The target was a TIGR02466 family protein from Algihabitans: MQLAKGDGPVVLAFPTPIYRHHWPASGDLNEALKTLILARRAASPSTARSNVGGWQSGHDLMSWGDPRLAELGQCINEAFGAAMEAEIGTRAFTCKLAITAWANVNGSGDYNRHHTHANNHWSGVYYVDLGQPDPGVIPNGAIEFLDPRPAVGVYDLPGVQSVSTWTIQPVAGEMLLFPSWLRHGVLPFRGSGERISIAFNLRVGDLRLQAGSS

The starting binder was a nanobody: QVQLVESGGGPVEAGGSLRLSCAASGRTFGLQAMAWFRQAPGKEREFLSVLQLKGSSTSIADSVKGRFTMSRDPAKITVYLQMNGLKPEDTAVYYCAATDLFTFGGGLRLDDVDDWGQGTQVTVSS

In silico complex, binder last:
């Protein structure tokens, strides 16, 4: 499955999709999620994964039983449905969907090493609170994607500097959704307060497209 | 297993309205969607509508589009089927269904359903 780009003499083969969704009216949800996550941090030790510094919850966030997480689940489902529609050309499908999610709380200097999410189809992040980032530090706490093409940068055109990474600055109330095979990390946060995000993985099974729909 | 209890069926005059309810209980942790089907005498069970419990998306069969609307209680695992402009051909046993499948804009097949209610009879008189 791939996105089509033009019918002319140029075809963009092997595009890597990164989907963005923003809920501008998410302020109340974000304050509730912040309160919930910080309470969990106070009660639970960090789970070490790719994080360097900071605190990461267990990967059972969607099972914490708080109704504010149901609203997040709705946001994840909307982003997933829209991304799948974009990938396969129809809204008319059914599948099994497993969601695994966790929270990250980062202070100044905290980051995540580059990694992928094996055994999943989609991965994402929802930005709950940006903290107080230092204005002169750019990028700051940004997700950084590595170009997946193995030969990129081996021989550049004269005068053209290759770019092997793609960064996206966090936006509160924004969700990113990307293929789980895409290698990424989180650059160091520099500032005061706490940068809070919720990461998640989606595993899709039993996908069925319905003929004649949409 | 999820237990499903339908209510709201009964006799109604042609052109009238009914509202069916279905409450889910039991082991609902994996429940993703609830749906309505119906079965007229001598016919196969027919998909009418499905609602994704975590996401508000719904789908409705073309045969009842514009007359039937599916909705849910925001506070509990209960779905409704509002049926307006009822016709004698709507006479059937109406079944509530539950599934662990994610749905977005499509319908359900009979074998997608994990749990069924016992059904409620709707009889539309001319």
């Amino acid at each position: 499955m791939q996105l089509a780009k033009g019918d002319g003499p140029v075809v963009l083969a092997f595009p890597t999709p990164i989907y963005r969704h923003h809920w501008p009216a998410s302020g109340d949800l974000n304050e509730a999620l912040k309160t919930l996550i910080l309470a969990r941090r106070a009660a639970s030790p960090s789970t070490a994964r790719s994080n360097v510094g900071g605190w990461q919850s267990g990967h059972d966030l969607m099972s914490w039983g708080d109704p504010r997480l149901a609203e997040l689940g709705q946001c994840i489902n909307e982003a997933f449905g829209a991304a799948m529609e974009a990938e396969i050309g129809t809204r008319a499908f059914t599948c099994k969907l497993a969601i695994t999610a966790w929270a990250n709380v980062n202070g100044s200097g905290d980051y995540n090493r580059h990694h992928t999410h094996a055994n999943n189809h989609w991965s994402g992040v929802y930005y709950v609170d940006l903290g107080q980032p230092d204005p002169g530090v750019i990028p700051n706490g940004a997700i950084e994607f590595l170009d997946p093409r193995p030969a990129v940068g081996v021989y550049d055109l004269p005068g053209v500097q290759s770019v092997s990474t793609w960064t996206i600055q966090p936006v509160a109330g924004e969700m990113l959704l990307f293929p789980s095979w895409l290698r990424h990390g989180v650059l160091p946060f520099r500032g005061s307060g706490e940068r809070i995000s919720i990461a998640f993985n989606l595993r899709v099974g039993d996908l069925r497209l319905q003929a004649g729909s949409s | 297993q999820v237990q499903l209890v339908e209510s709201g069926g009964g006799p109604v005059e042609a052109g009238g309205s009914l509202r069916l309810s279905c409450a889910a209980s039991g082991r609902t942790f994996g429940l993703q969607a609830m749906a309505w089907f119906r079965q007229a005498p001598g016919k196969e069970r027919e998909f009418l509508s499905v609602l994704q419990l975590k996401g508000s998306s719904t789908s409705i069969a073309d045969s009842v589009k514009g007359r039937f609307t599916m909705s849910r209680d925001p506070a509990k695992i209960t779905v409704y089927l509002q049926m307006n402009g009822l016709k004698p051909e709507d006479t059937a046993v109406y079944y509530c269904a539950a599934t662990d499948l994610f749905t977005f804009g499509g319908g359900l097949r009979l074998d997608d359903v994990d749990d069924w209610g016992q059904g409620t009879q709707v009889t539309v008189s001319s």

All structures were computed, and effects on binding were judged from these models rather than measured.

The first candidate, Leu101Phe with Gly106Asp in the binder's CDR3 loop, was in short predicted to bind far worse. Leu101 had rested against the target's Lys96, while Gly106 had grazed its Arg91, Ala92, Phe93 and Gln210. The variant could not be placed reliably, so crowding by the larger side chains was only a possible cause. The starting sequence remained the working design.

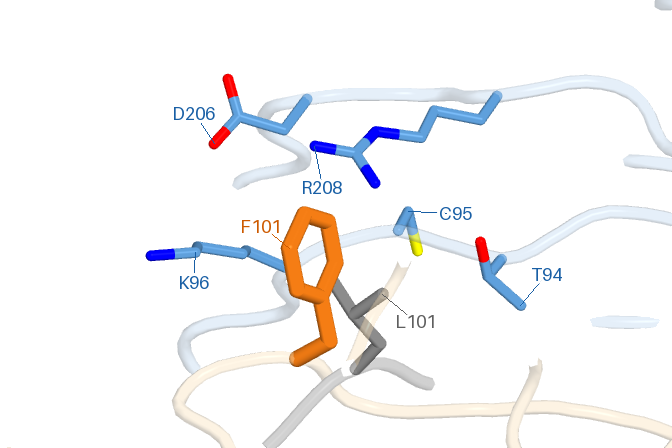
Leu101Phe near target Lys96, with the old side chain gray, the new one orange and target residues blue. Dashes in these pictures mark polar contacts in a single prediction; a bond that most other predictions lack is treated as absent in the text.

For Phe102Ala with Gly106Thr, predicted binding moved sharply downward. The binder's Phe102 had lain against a largely hydrophobic target patch of Asn77, Phe80, Phe93, Cys95 and Leu97, with a main-chain hydrogen bond to Cys95. Alanine probably left that patch uncovered, but no dependable complex emerged, and both replacements were dropped.

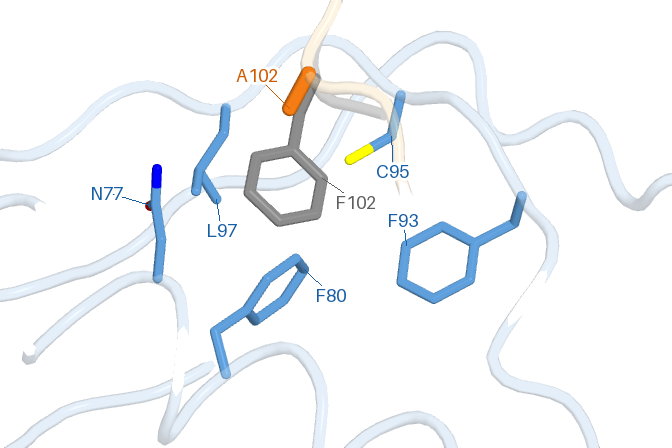
Phe102Ala beside target Phe80, Phe93, Cys95 and Leu97.

With Gly106Ala and Gly107Ala, the binder's modelled hold tightened. Ala106 packed against the target's Ala92, Phe93 and Gln210, which glycine had only brushed, and Ala107 kept a backbone hydrogen bond to Gln210. Nearby, binder Phe104 gained contact with target Glu85 and a main-chain bond to Phe93, while Lys54 in CDR2 settled against target Asn77. The added methyl groups plausibly filled a small gap and stiffened the loop. This candidate became the working design.

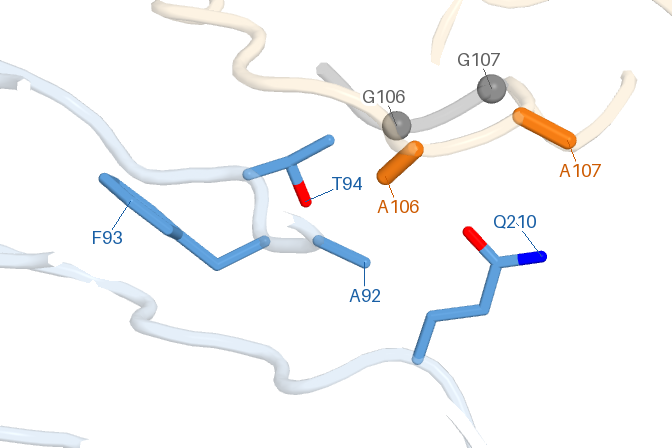
Gly106Ala and Gly107Ala beside target Ala92, Phe93 and Gln210.

Grafting Asp100Ser, Phe102Trp, Gly105Lys and Ala106Asp onto the working design greatly loosened its predicted grip. Serine could not reproduce the salt bridge from Asp100 to the target's Lys96, and tryptophan may have been too bulky for the hydrophobic patch. With no trustworthy placement, the causes could not be separated, and the set was discarded.

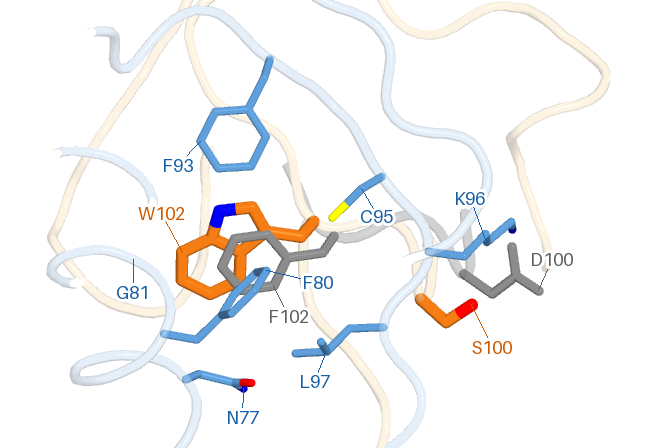
Phe102Trp and Asp100Ser near target Phe80, Phe93 and Lys96.

The verdict on Phe102Leu with Gly105Lys was weaker predicted binding. Leucine kept the bond to target Cys95 but no longer reached Gly81 or Phe93. Lys105 retained a main-chain bond to target Arg91 and also leaned against it. Binder Phe104 gained target Asn77 and Phe80 but lost Glu85 and its bond to Phe93, suggesting that the loop had shifted. Neither replacement was kept.

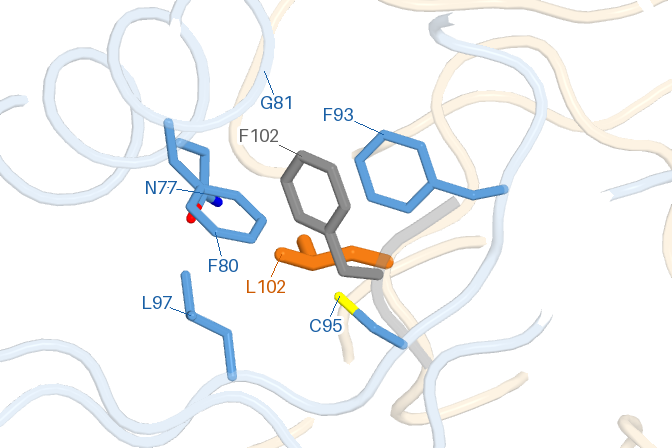
Phe102Leu among target Phe80, Gly81, Phe93 and Cys95.

For Phe102Met, Ala106Val, Leu108Ser and Arg109Gln together, expected binding fell steeply. The set removed the ring at 102, put a branched side chain where alanine had fitted, and altered residues that had skimmed target Thr94 and touched target Arg208. Any relief from removing the positive charge beside Arg208 went unseen, since no reliable complex was obtained. The working design stood.

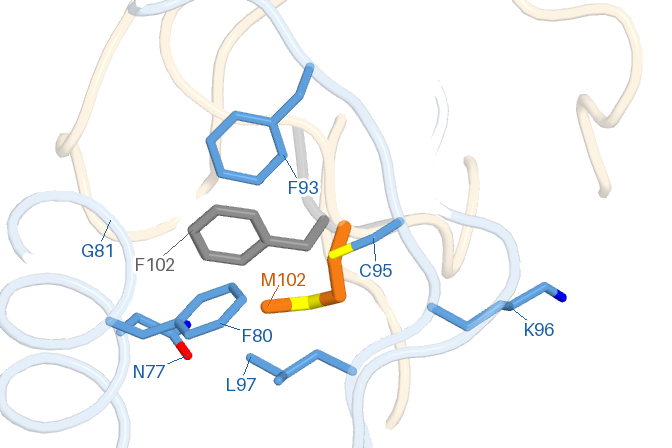
Phe102Met, laid onto the earlier design's pose, near target Phe80, Phe93 and Leu97.

With Lys54Tyr and Gly105Asn, the computed hold was about the same. Tyrosine lay against target Gln74 and Asn77 as lysine had, but lacked the backbone hydrogen bond to Asn77. Asn105 traded the bond to target Arg91 for contact with Ala92. Binder Phe29 gained target Met62, while Phe104 lost its packing against target Gly81 and Arg91. Gains and losses apparently cancelled, and the pair was not adopted.

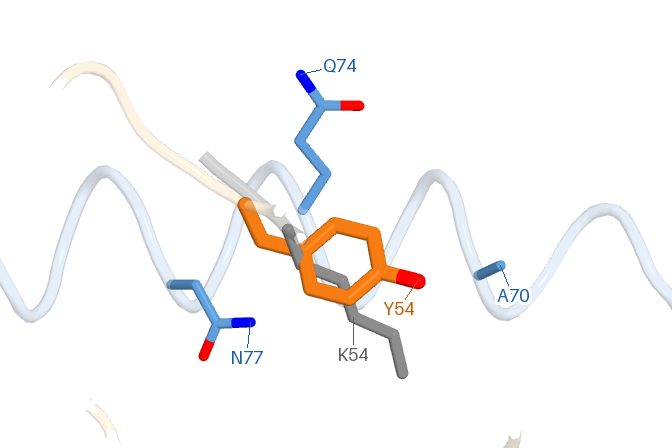
Lys54Tyr beside target Ala70, Gln74 and Asn77.

Introducing Phe102Ile and Phe104Gly loosened the predicted grip. Isoleucine touched only the target's Cys95 and Leu97, leaving the helical side of the patch. Glycine gave up the packing of Phe104 against target Gly81, Glu85, Arg91 and Phe93, and binder Thr103 lost target Thr94. Main-chain bonds to Cys95 and Phe93 survived, which suggested that backbone pairing could not make up for the missing rings. The candidate was set aside.

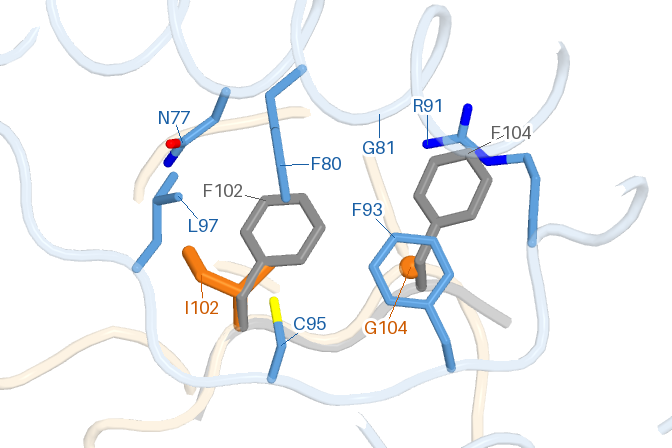
Phe102Ile and Phe104Gly near target Phe80, Gly81, Arg91 and Phe93.

In brief, Gly105Asn, Leu108Phe, Arg109Ser and Asp112Ile gave far worse predicted binding. Asp112 had formed a salt bridge with the target's Arg208, against which Arg109 had also packed. Losing both partners of that arginine was a plausible cause, but the model was too uncertain to show new contacts. None of the replacements was retained.

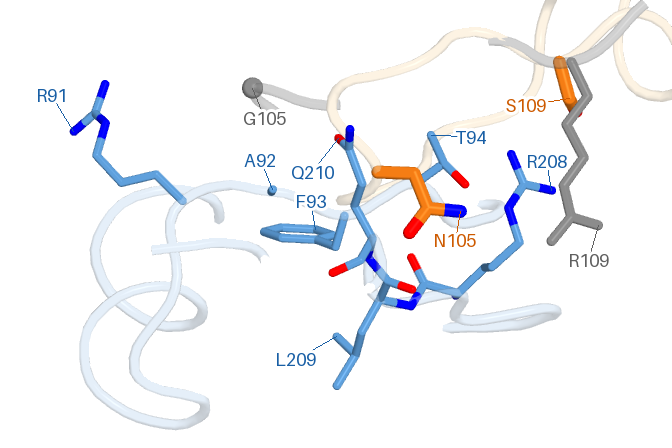
Gly105Asn and Arg109Ser, laid onto the earlier design's pose, near target Arg91, Ala92 and Arg208.

Under Asp100Asn, Phe104Leu, Ala106Gly and Ala107Gly, modelled binding dropped a long way. Neutral Asn100 lost the salt bridge to target Lys96 and found no stable partner. Leu104 still met target Gly81, Arg91 and Phe93, but lost Glu85 and the main-chain bonds to Ala92 and Phe93. Gly106 again only grazed the surface, and Thr103 left target Thr94. Undoing the earlier alanines probably added to the other losses, and the set was rejected.

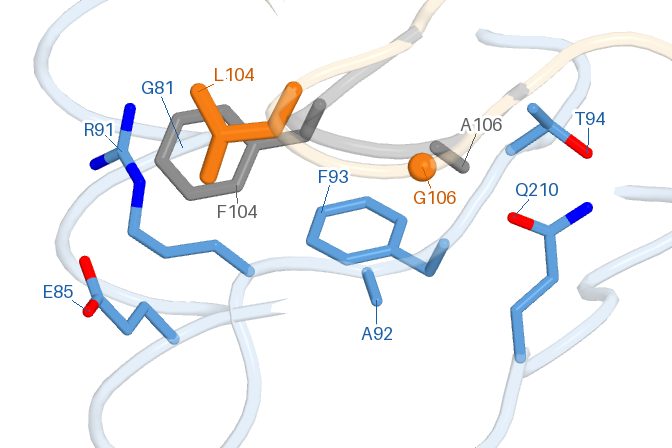
Phe104Leu and Ala106Gly near target Glu85, Ala92, Phe93 and Gln210.

With Lys54Tyr and Phe102Thr, the predicted hold slackened greatly. Small, polar threonine kept only Cys95 of the target's patch. Tyr54 lay against target Ala70 and preserved the backbone bond to Asn77. Binder Phe104 exchanged target Glu85 for Asn77 and Phe80, and Thr103 lost target Thr94. Because Tyr54 had been tolerated before, threonine was the likelier cause. The working design was unchanged.

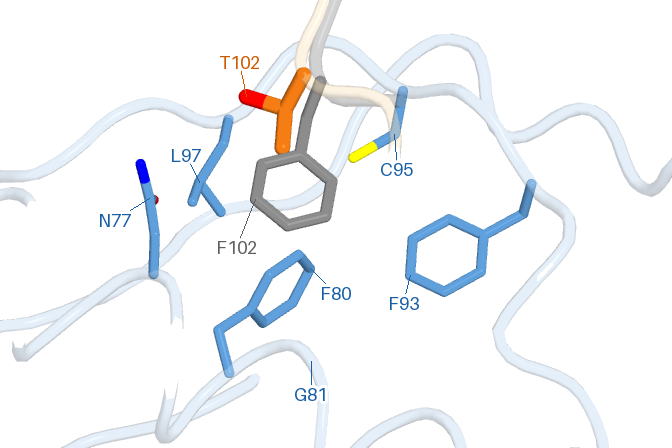
Phe102Thr among target Asn77, Phe80, Phe93 and Cys95.

Adding Phe29Asn and Leu101Tyr weakened the expected grip. Tyrosine kept leucine's contact with target Lys96, reached Cys95 and Arg208, and hydrogen-bonded to Asp206. In CDR1, Asn29 lost the faint contact that phenylalanine had made with target Met62 and Ser63, and elsewhere Lys54 stopped packing against target Asn77. The contacts did not readily explain the decline, and the pair was dropped.

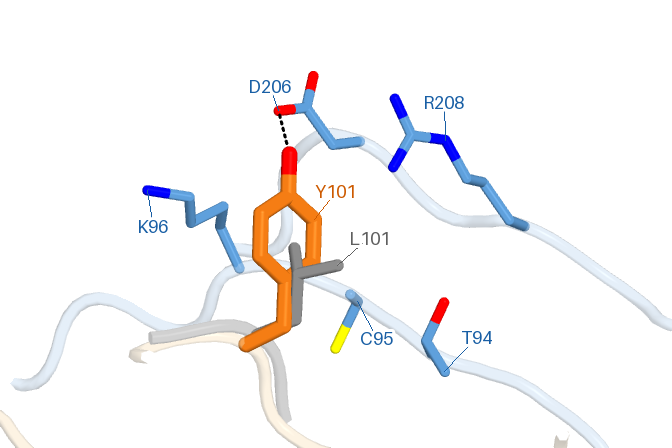
Leu101Tyr beside target Cys95, Lys96, Asp206 and Arg208.

The short account of Gly55Tyr, Phe102Thr, Ala106Val and Asp112Glu was much poorer predicted binding. Gly55 had sat at the edge of target Gln74 and Glu78, and glutamate preserved the charge facing target Arg208 on a longer side chain. No credible arrangement was found, although threonine at 102 and valine at 106 had each accompanied a large loss before. The set was discarded.

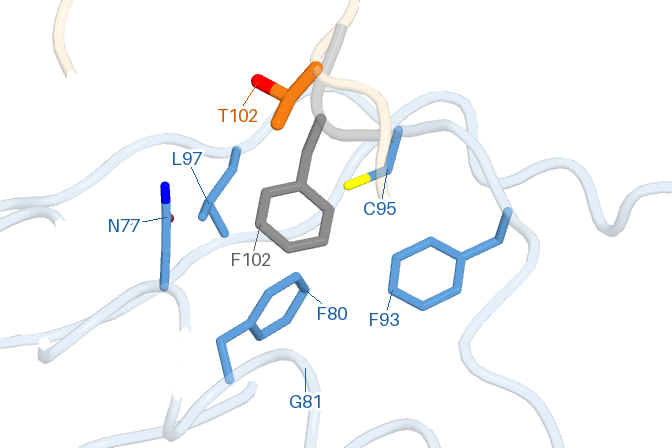
Phe102Thr near target Phe80, Phe93, Cys95 and Leu97.

For Phe29Met, Phe102Leu, Gly105Asn and Asp112Arg, the direction of predicted binding was downward. Leu102 lost target Phe80, Gly81 and Phe93. Arg112 replaced the salt bridge to target Arg208 with one to Asp206, but approached the similarly charged Lys96. Asn105 bonded to the backbone of target Arg91, Met29 made no lasting contact, and Phe104 gained target Phe80 while losing Glu85 and Arg91. Thinner packing probably outweighed the new polar bonds, and nothing was carried forward.

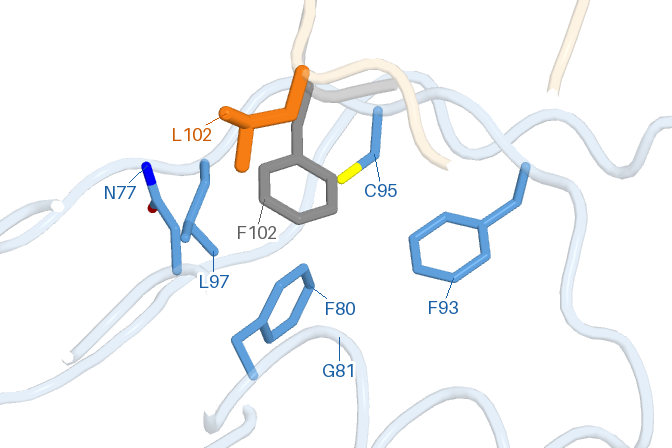
Phe102Leu beside target Asn77, Phe80, Cys95 and Leu97.

With Lys54Tyr, Thr103Val, Gly105Asn and Asp111Ser, the modelled hold tightened. Tyr54 rested on target Ala70 instead of Gln74 and kept the backbone bond to Asn77. Asn105 hydrogen-bonded to the backbone of target Arg91 and added packing against Ala92. Val103 touched target Thr94 as threonine had, and position 111 had no steady partner before or after. Since Lys54Tyr and Gly105Asn had been neutral as a pair, the gain seemed to require Val103, Ser111 or both. Valine favors an extended backbone and may have steadied the loop along the target's strand. This candidate became the working design.

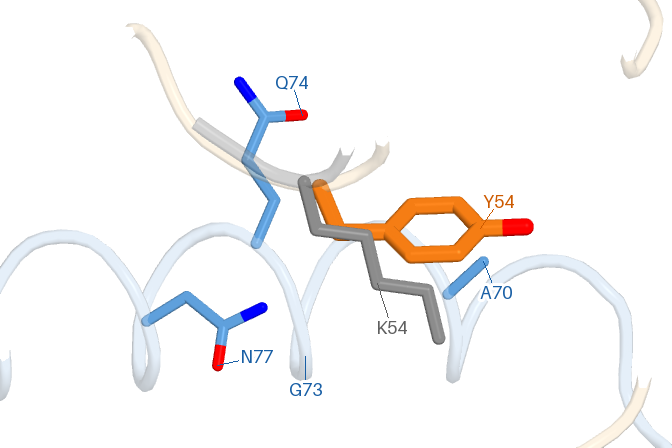
Lys54Tyr near target Ala70, Gly73, Gln74 and Asn77.

Placing Ser56Asp, Phe102Leu, Ala106Thr and Arg109Asp on that design loosened its predicted grip. Asp109 turned a like-charge pairing with target Arg208 into a salt bridge, and Thr106 hydrogen-bonded to target Gln210, although Ala107 lost its own bond there. However, Asp56 brought negative charge close to target Glu78, and Leu102 lost target Phe93. Binder Phe29 and Phe104 also lost target Ser63 and Glu85, respectively. Repulsion and poorer packing may have outweighed the gains, and the set was not kept.

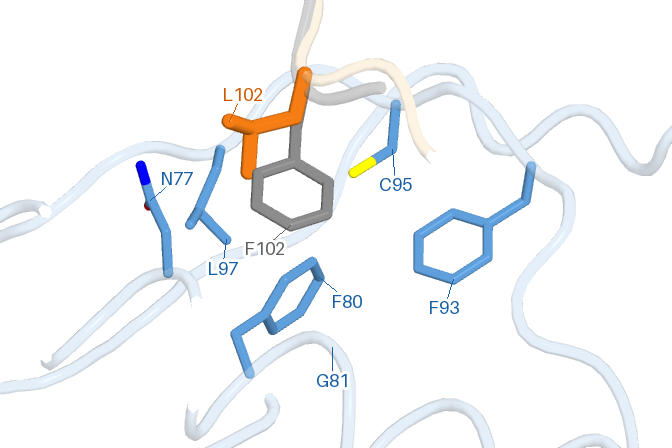
Phe102Leu among target Asn77, Phe80, Phe93 and Leu97.

The best design overall carried Lys54Tyr, Thr103Val, Gly105Asn, Gly106Ala, Gly107Ala and Asp111Ser. Its complex was modelled with confidence, and it was predicted to bind far better than the starting nanobody.

Its sequence was: QVQLVESGGGPVEAGGSLRLSCAASGRTFGLQAMAWFRQAPGKEREFLSVLQLYGSSTSIADSVKGRFTMSRDPAKITVYLQMNGLKPEDTAVYYCAATDLFVFNAALRLSDVDDWGQGTQVTVSS

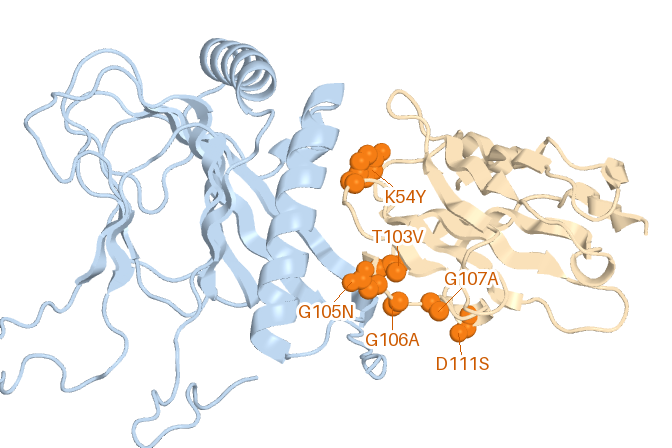
The final complex, with the target pale blue, the binder pale orange and side chains that differ from the start as orange spheres.

The predictions favored a binder whose CDR3 paired its backbone with the target's strand at Phe93 and Cys95 and presented phenylalanines at 102 and 104. The first ring covered the patch around target Phe80, Phe93 and Leu97, and the second reached Gly81, Glu85 and Arg91. Acidic residues at binder positions 100 and 112 met target Lys96 and Arg208. Alanines at 106 and 107, tested as a pair, were preferred to glycines beside target Ala92 and Gln210, while Tyr54, Val103, Asn105 and Ser111 were favored as a group.

The predictions disfavored every candidate that replaced Phe102 or Phe104, changed Asp100 or Asp112, put an aromatic ring at 101, went larger than alanine at 106, or set an acid beside target Glu78. Those replacements always came with others, so their individual costs remained inferences. New hydrogen bonds and salt bridges elsewhere did not rescue predicted binding in any candidate that had given up either central ring.